The starting design was a 65-residue minibinder against a bacterial polymerase nucleotidyl transferase domain-containing protein. It lay across the target with its first helix, the following loop and its first strand.

Target sequence: MNKLISQHQAKIVDTAKKLDIIYLALFGSYARGEETKNSDVDLLVEFDGSKRKSLFDLMEAEEQLGRLLGRKVDLVSRSGISRYIKPYIMDDIKVIYAQNT

Starting design: MLELIKKIAKKYQEKVRKYGLEEDIPFYDEDGNQVAYIFLDKDGYLVLHVYEDGKVVYEERKPLN

Computed backbone of the complex, before any changes:
């Protein structure tokens, strides 16, 4: 797991629970160890399906996680990824938090 | 409200381009009313509809290229 994530993991999980997130995973350059200082932190997210979540909530979660990490966060809905891109993202995935159902 | 929705829609368009997102996404206000909707049409345009009283009062349609 990337050091930025592991150093903040308890706070990330606490924030995710407060925002009704049930799945959060790292992908992209930070998951591959290829990040630069200008790289976005790419996170795959799923919200609790029993909650009324919208694009407003995605942006709020992105902002809160960004403040926590001191980096620009790019939050991507797990259900929104096209079938053509999904294999490439899933090859690099590092699960930060997953709520058991 | 409209200007915030437009700002968020622009950021979302960048994600659609980057990750090939195919999900239709609503905007809900605090009362649970759908105030906007973003979707990808069959011609590859990202469409934003903004509602007032259940009617589209603003539409924006942008290509993904």
């Amino acid at each position: 797991m990337n050091k930025l994530i592991s150093q903040h993991q308890a706070k990330i999980v606490d924030t995710a629970k407060k925002l009704d997130i049930i799945y959060l995973a790292l992908f992209g350059s930070y998951a591959r160890g290829e990040e630069t200082k200008n790289s976005d932190v790419d996170l795959l997210v799923e919200f609790d399906g029993s909650k009324r979540k919208s694009l407003f909530d995605l942006m709020e979660a992105e902002e809160q996680l960004g403040r926590l990490l001191g980096r620009k966060v790019d939050l991507v809905s797990r259900s929104g990824i096209s079938r053509y891109i999904k294999p490439y993202i899933m090859d690099d995935i590092k699960v930060i938090y997953a709520q058991n159902t | 409200m409209l200007e915030l929705i437009k700002k968020i829609a622009k950021k979302y368009q960048e994600k659609v381009r980057k990750y090939g997102l195919e999900e239709d996404i609503p905007f809900y206000d605090e009362d649970g009313n759908q105030v906007a909707y973003i979707f990808l049409d069959k011609d590859g345009y990202l469409v934003l509809h903004v509602y007032e009283d259940g009617k589209v009062v603003y539409e924006e349609r942008k290509p993904l290229n």

Nonpolar side chains from the binder's helix and strands gathered around the target's L55, F56 and M59. The end of that helix met the target's acidic D42, E62 and D74, while the loop ran past target residues S77 to S82. All structures and binding changes described here were computed, not measured in the lab.

## Trial 1: L4K, I8V, E22D

In the binder's first helix, L4 touched the target's F56 and I8 touched L55, F56 and M59, while loop residue E22 lay against S82 and shared a backbone hydrogen bond with G80. Together the changes were predicted to be harmless, but they were not kept. K4 and V8 held the same contacts, and D22 left S82 but kept the backbone bond, so the main interactions apparently survived.

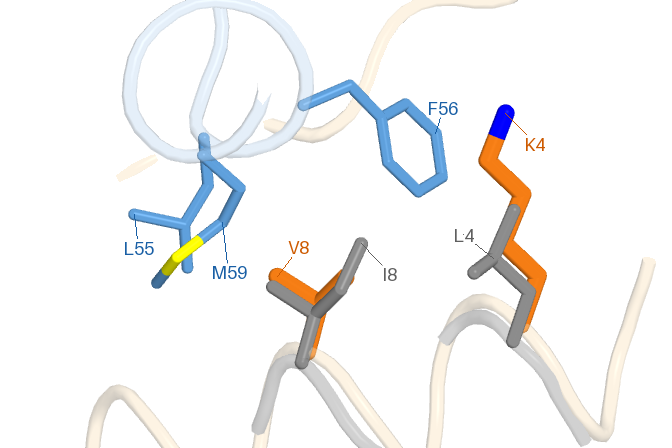
I8V and L4K beside the target's L55, F56 and M59, with old side chains gray, new ones orange and target residues blue. Here and below, any dashes link polar atoms that lie close in one sampled model; a bond that most other predictions lack is treated as absent in the text.

## Trial 2: V35L

The binder's V35, in the second strand, rested on the target's F56. Leucine was expected to make little difference, and the parent stayed. L35 only grazed F56, which suggests this contact was peripheral.

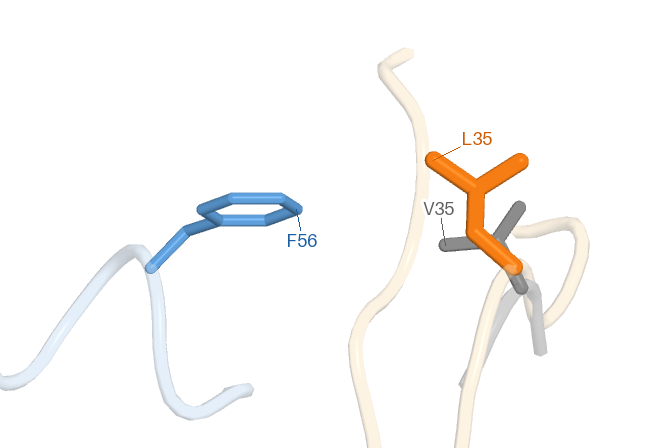
V35L near the target's F56.

## Trial 3: P26L

P26, in the binder's first strand, formed a backbone hydrogen bond with the target's L55. Leucine brought a large predicted loss and was dropped. No reliable bound arrangement emerged. Proline's ring restricts the backbone, so it may have held the strand in shape for that bond.

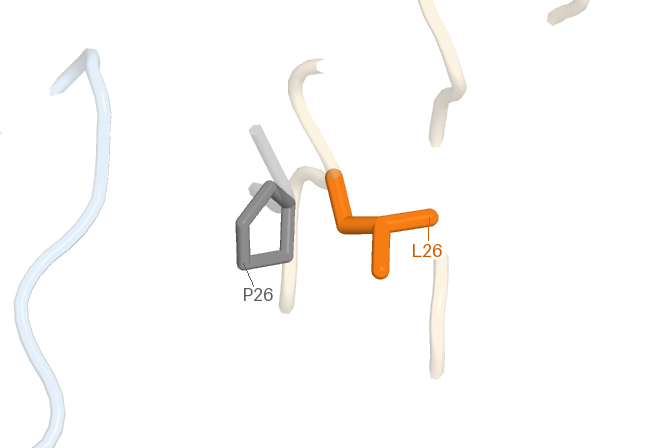
P26L, with no target residue close enough to be drawn.

## Trial 4: I8F, Y19F, P26Y

The binder's I8 sat on the target's L55, F56 and M59, and P26 bonded to L55. Y19, late in the binder's helix, touched the target's F27, D74 and V76 and hydrogen-bonded to D42 and D74. The set was predicted to weaken binding greatly and was discarded. The complex could not be modelled with confidence. Losing the proline might have been enough, though phenylalanine also lacks the hydroxyl that lets tyrosine bond to aspartates.

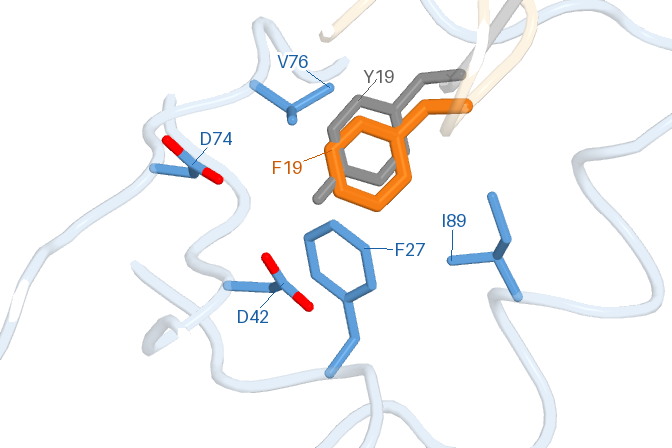
Y19F among the target's F27, D42, D74, V76 and I89.

## Trial 5: Y28F

Y28, in the binder's first strand, lay along the target's R52 and S54, with its backbone bonded to S54. Removing the hydroxyl was predicted to be harmless, and the parent was retained. F28 made the same contacts, so the ring and backbone probably did the work.

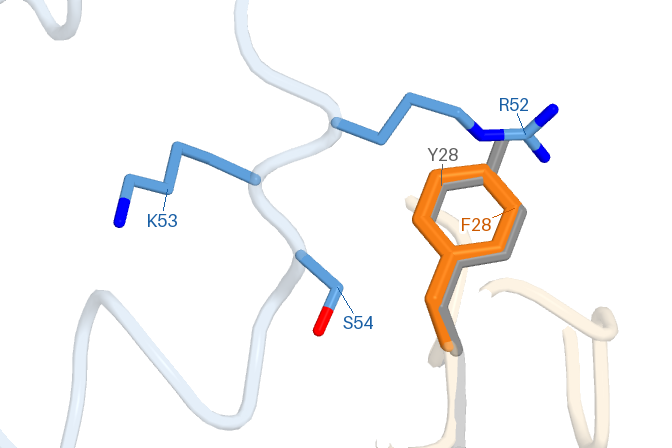
Y28F beside the target's R52, K53 and S54.

## Trial 6: L4R, G20H, Y28F

On the binder, L4 touched the target's F56, loop residue G20 only brushed G80 and S82, and Y28 lay on R52 and S54. The combination was predicted to strengthen binding and became the parent. R4 stayed on F56, H20 reached the target's I85, and F28 added K53. Filling space that glycine left empty is a plausible reason, but neither G20H nor L4R was tested alone.

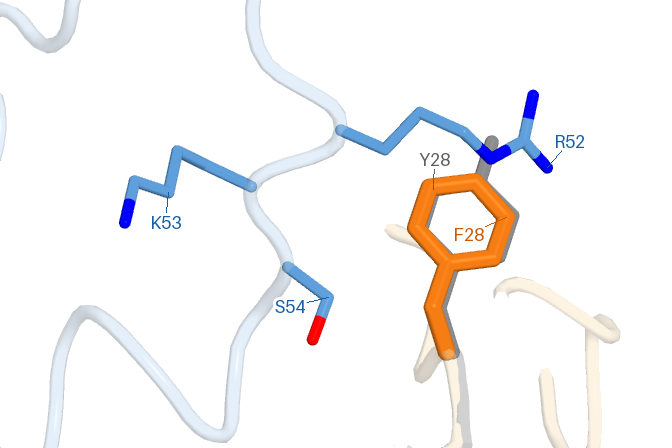
Y28F against the target's R52, K53 and S54.

## Trial 7: I5V

I5, in the binder's helix, packed against the target's F56. Valine was expected to hurt badly and was rejected. The model found no dependable placement for the binder. Valine is a carbon shorter and less favorable in helices, so either the packing or the helix may have suffered.

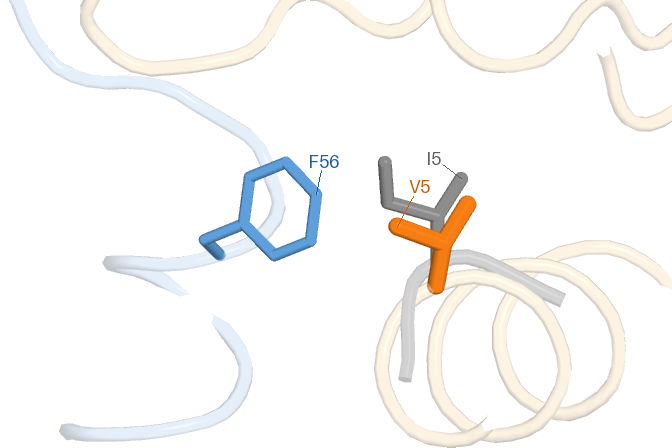
I5V next to the target's F56.

## Trial 8: Y12W, Y19F, P26Q

The binder's helix residue Y12 touched the target's L55, Y19 bonded to D42 and D74, and P26 paired with the backbone of L55. A large loss was predicted, so the parent stood. With no trustworthy complex, the causes could not be separated: tryptophan added bulk, while the hydroxyl and proline were again removed together.

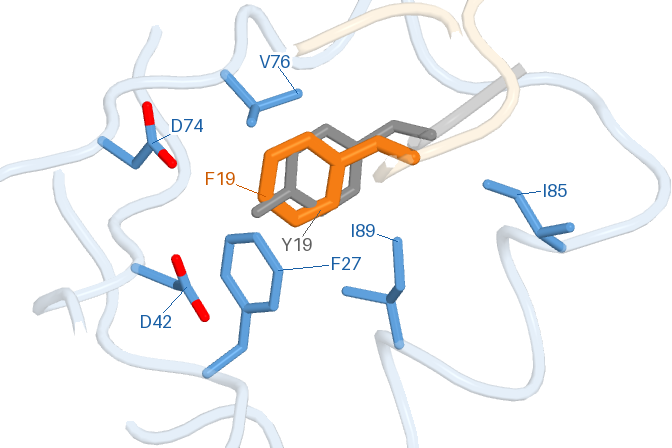
Y19F with the target's F27, D42, D74, V76, I85 and I89.

## Trial 9: I5E, I8T, H20Y

The binder's I5 and I8 covered the target's F56, I8 also met L55 and M59, and H20 touched I85. These changes were predicted to be very harmful and were abandoned. The binding arrangement became uncertain. Placing charged and polar groups against a hydrophobic patch was a likely cause, since burying them costs their bonds to water.

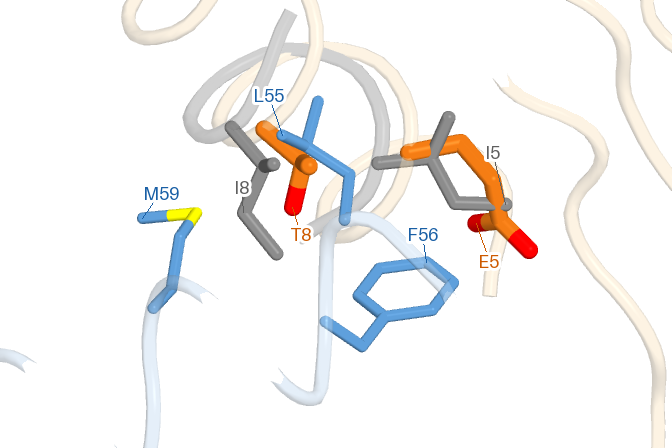
I8T and I5E facing the target's L55, F56 and M59.

## Trial 10: K18R, L21F, P26V

K18, near the end of the binder's helix, formed a salt bridge with the target's D74, loop residue L21 touched G80 and I81, and P26 bonded to L55. The trio was expected to hurt severely and was not kept. No convincing complex formed in the model. Arginine preserved the charge, making the bulkier F21 or the missing proline likelier suspects.

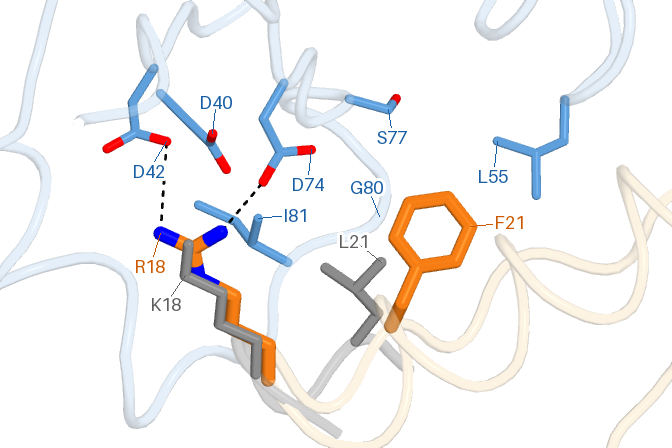
K18R and L21F near the target's D42, D74, G80 and I81.

## Trial 11: K15Y

From the binder's helix, K15 made salt bridges with the target's E62 and D74 and a hydrogen bond to the backbone of L75. Tyrosine was predicted to weaken binding sharply, and lysine stayed. The variant could not be placed reliably. A rigid, neutral ring probably could not replace a flexible, positive side chain serving three partners.

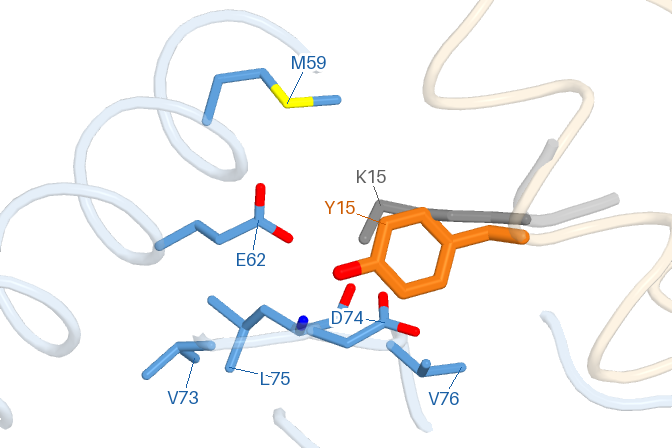
K15Y, laid onto the parent's pose, near the target's E62, D74 and L75.

## Trial 12: K18E, E23V, F27M

The binder's K18 paired with the target's D74, and its loop residue E23 hydrogen-bonded to S77, S79 and G80. Its own F27, in the first strand, packed on the target's L55 and F56. The result was a large predicted loss, and the set was dropped. No secure binding mode remained. Each change offered a possible reason: a negative charge facing aspartate, lost side-chain hydrogen bonds, or a missing aromatic ring.

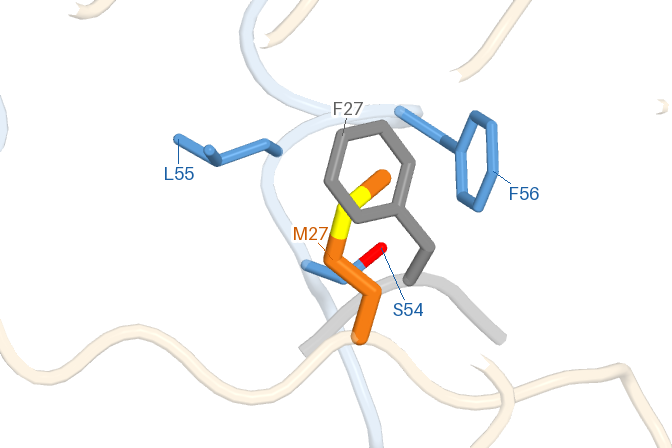
The binder's F27M beside the target's S54, L55 and F56.

## Trial 13: E23M, P26D, F28Y

On the binder, E23 bonded to the target's S77, S79 and G80, P26 bonded to L55, and F28 lay along R52, K53 and S54. Binding was predicted to weaken greatly, leaving the parent in place. The modelled complex was unreliable. Tyrosine had served at position 28 before, so the other two changes were more probably responsible.

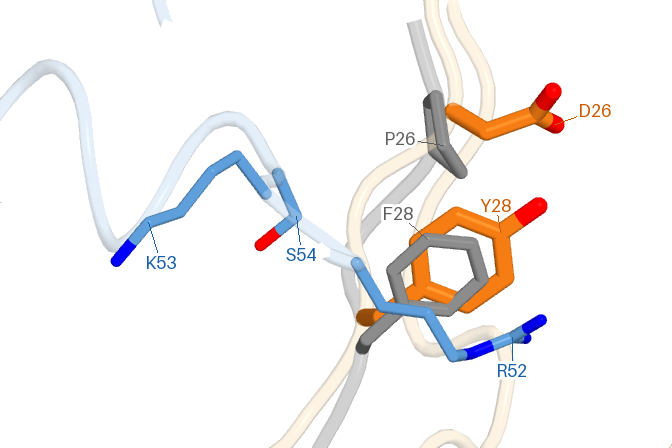
F28Y and P26D, laid onto the parent's pose, by the target's R52, K53 and S54.

## Trial 14: I25M

I25, in the binder's first strand, touched the target's L55. Methionine gave a large predicted gain, and this design became the parent. M25 still touched L55, and the binder's K11 regained a salt bridge with the target's E62. An unbranched, flexible side chain may fit L55 better, though the contacts did not explain the size of the gain.

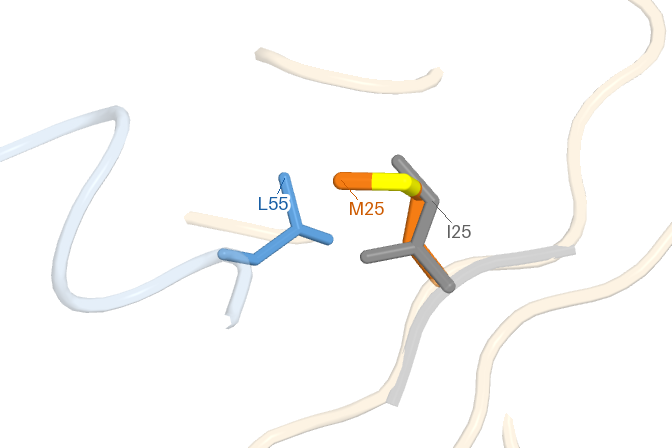
I25M against the target's L55.

## Trial 15: F27L

The binder's F27 packed on the target's L55 and F56. Leucine was predicted to be very harmful and was rejected. L27 reached both residues, but the binder's F28 lost touch with the target's K53. The broad aromatic ring probably filled this site more fully than a smaller hydrophobic group could.

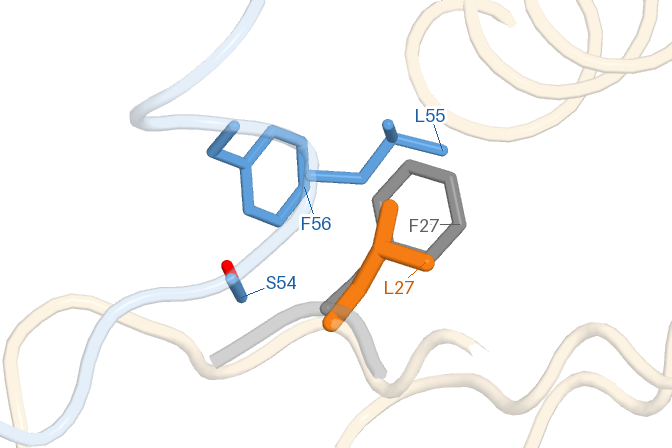
The binder's F27L next to the target's S54, L55 and F56.

## Trial 16: K18P

The binder's K18 formed a salt bridge with the target's D74. Proline was expected to hurt greatly and was not adopted. The binder's position became uncertain. Proline removes the charge and disrupts helical hydrogen bonding, and either could account for that.

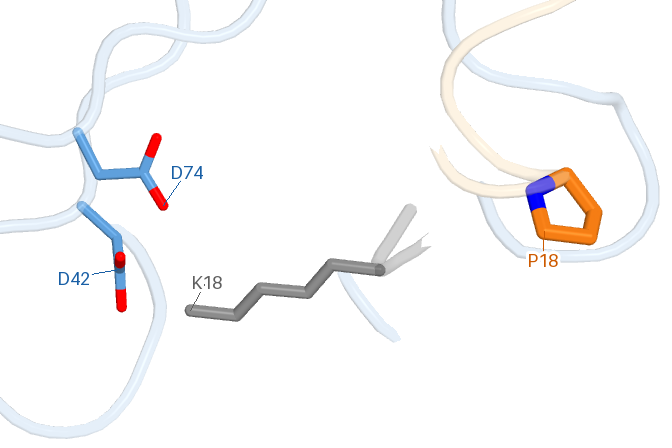
K18P, laid onto the parent's pose, near the target's D42 and D74.

## Trial 17: L21F

L21, in the binder's loop, rested on the target's G80 and I81. Phenylalanine alone produced a large predicted loss, so leucine remained. No credible complex was obtained. The ring may have been too bulky here, which could also explain trial 10.

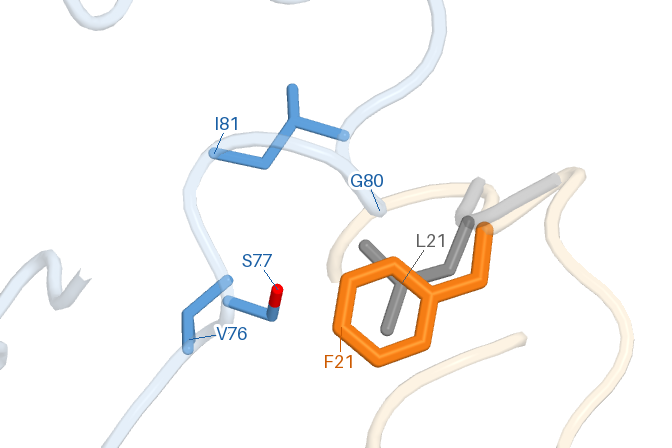
L21F among the target's V76, S77, G80 and I81.

## Trial 18: H20Y

The binder's H20 touched the target's I85. Tyrosine was predicted to be harmless but no better, and histidine was kept. Y20 also lay on I85, suggesting that either ring suited the site and that the changes at positions 5 and 8 lay behind the loss in trial 9.

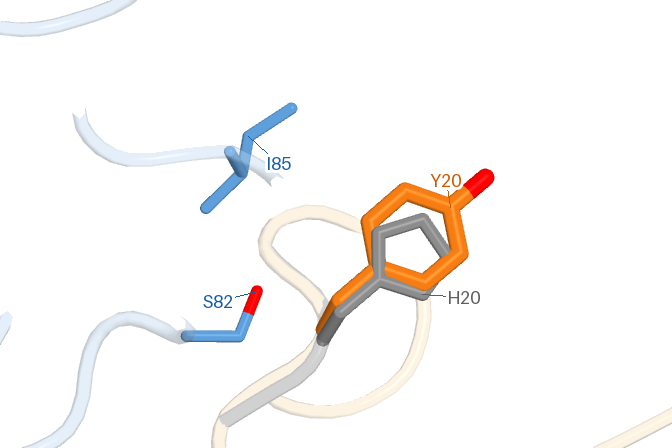
H20Y near the target's S82 and I85.

## Trial 19: K62M

The binder's K62, in its fourth strand, had no consistent contact with the target. Methionine was predicted to be helpful and was carried forward. M62 made no lasting contact either, so the interface did not explain the gain; an effect on the binder's own fold is possible.

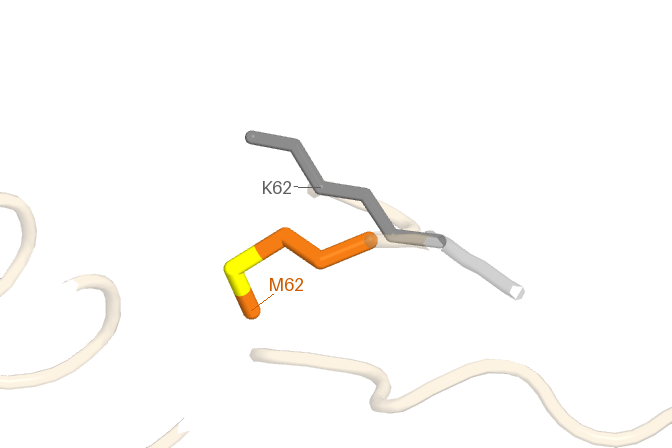
The binder's K62M, with no target residue close enough to be drawn.

## What the predictions favored

The best design carried L4R, G20H, I25M, Y28F and K62M. Its interface was modelled with confidence, and it was predicted to bind far better than the start.

Final design: MLERIKKIAKKYQEKVRKYHLEEDMPFFDEDGNQVAYIFLDKDGYLVLHVYEDGKVVYEERMPLN

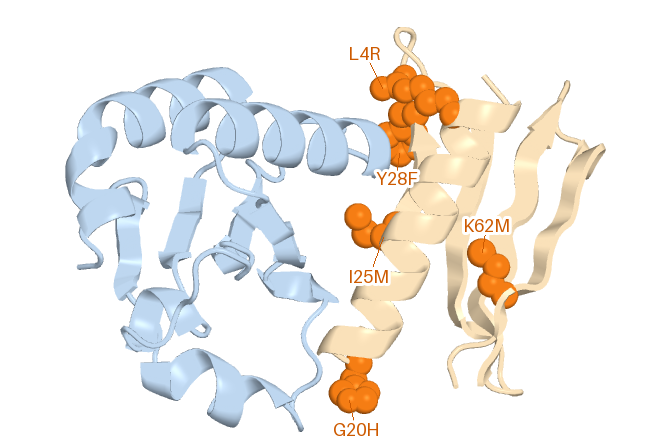
The final complex, with the target pale blue, the binder pale orange and side chains that differ from the start as orange spheres.

The predictions favored close hydrophobic packing around the target's L55, F56 and M59. On the binder, that meant isoleucine at 5, methionine at 25 and phenylalanine at 27, with a nonpolar residue at 8. Proline at 26 appeared to support the backbone bond to the target's L55, and every variant lacking it fared much worse.

The target's D42, E62 and D74 were best met by the binder's K15, K18 and Y19. In the binder's loop, the favored pattern was a ring at 20 against the target's I85, leucine at 21 against G80 and I81, and glutamate at 23 bonding to S77 and S79. The evidence for Y19 and E23 came only from their contacts and from combined changes. Binder positions 4, 22, 28 and 35 tolerated the substitutions tried, at least in some combinations.

The predictions argued against smaller side chains at binder positions 5 and 27, a bulky ring at 21, replacing the lysines at 15 and 18 with tyrosine and proline respectively, and, less directly, putting polar groups on the target's hydrophobic patch.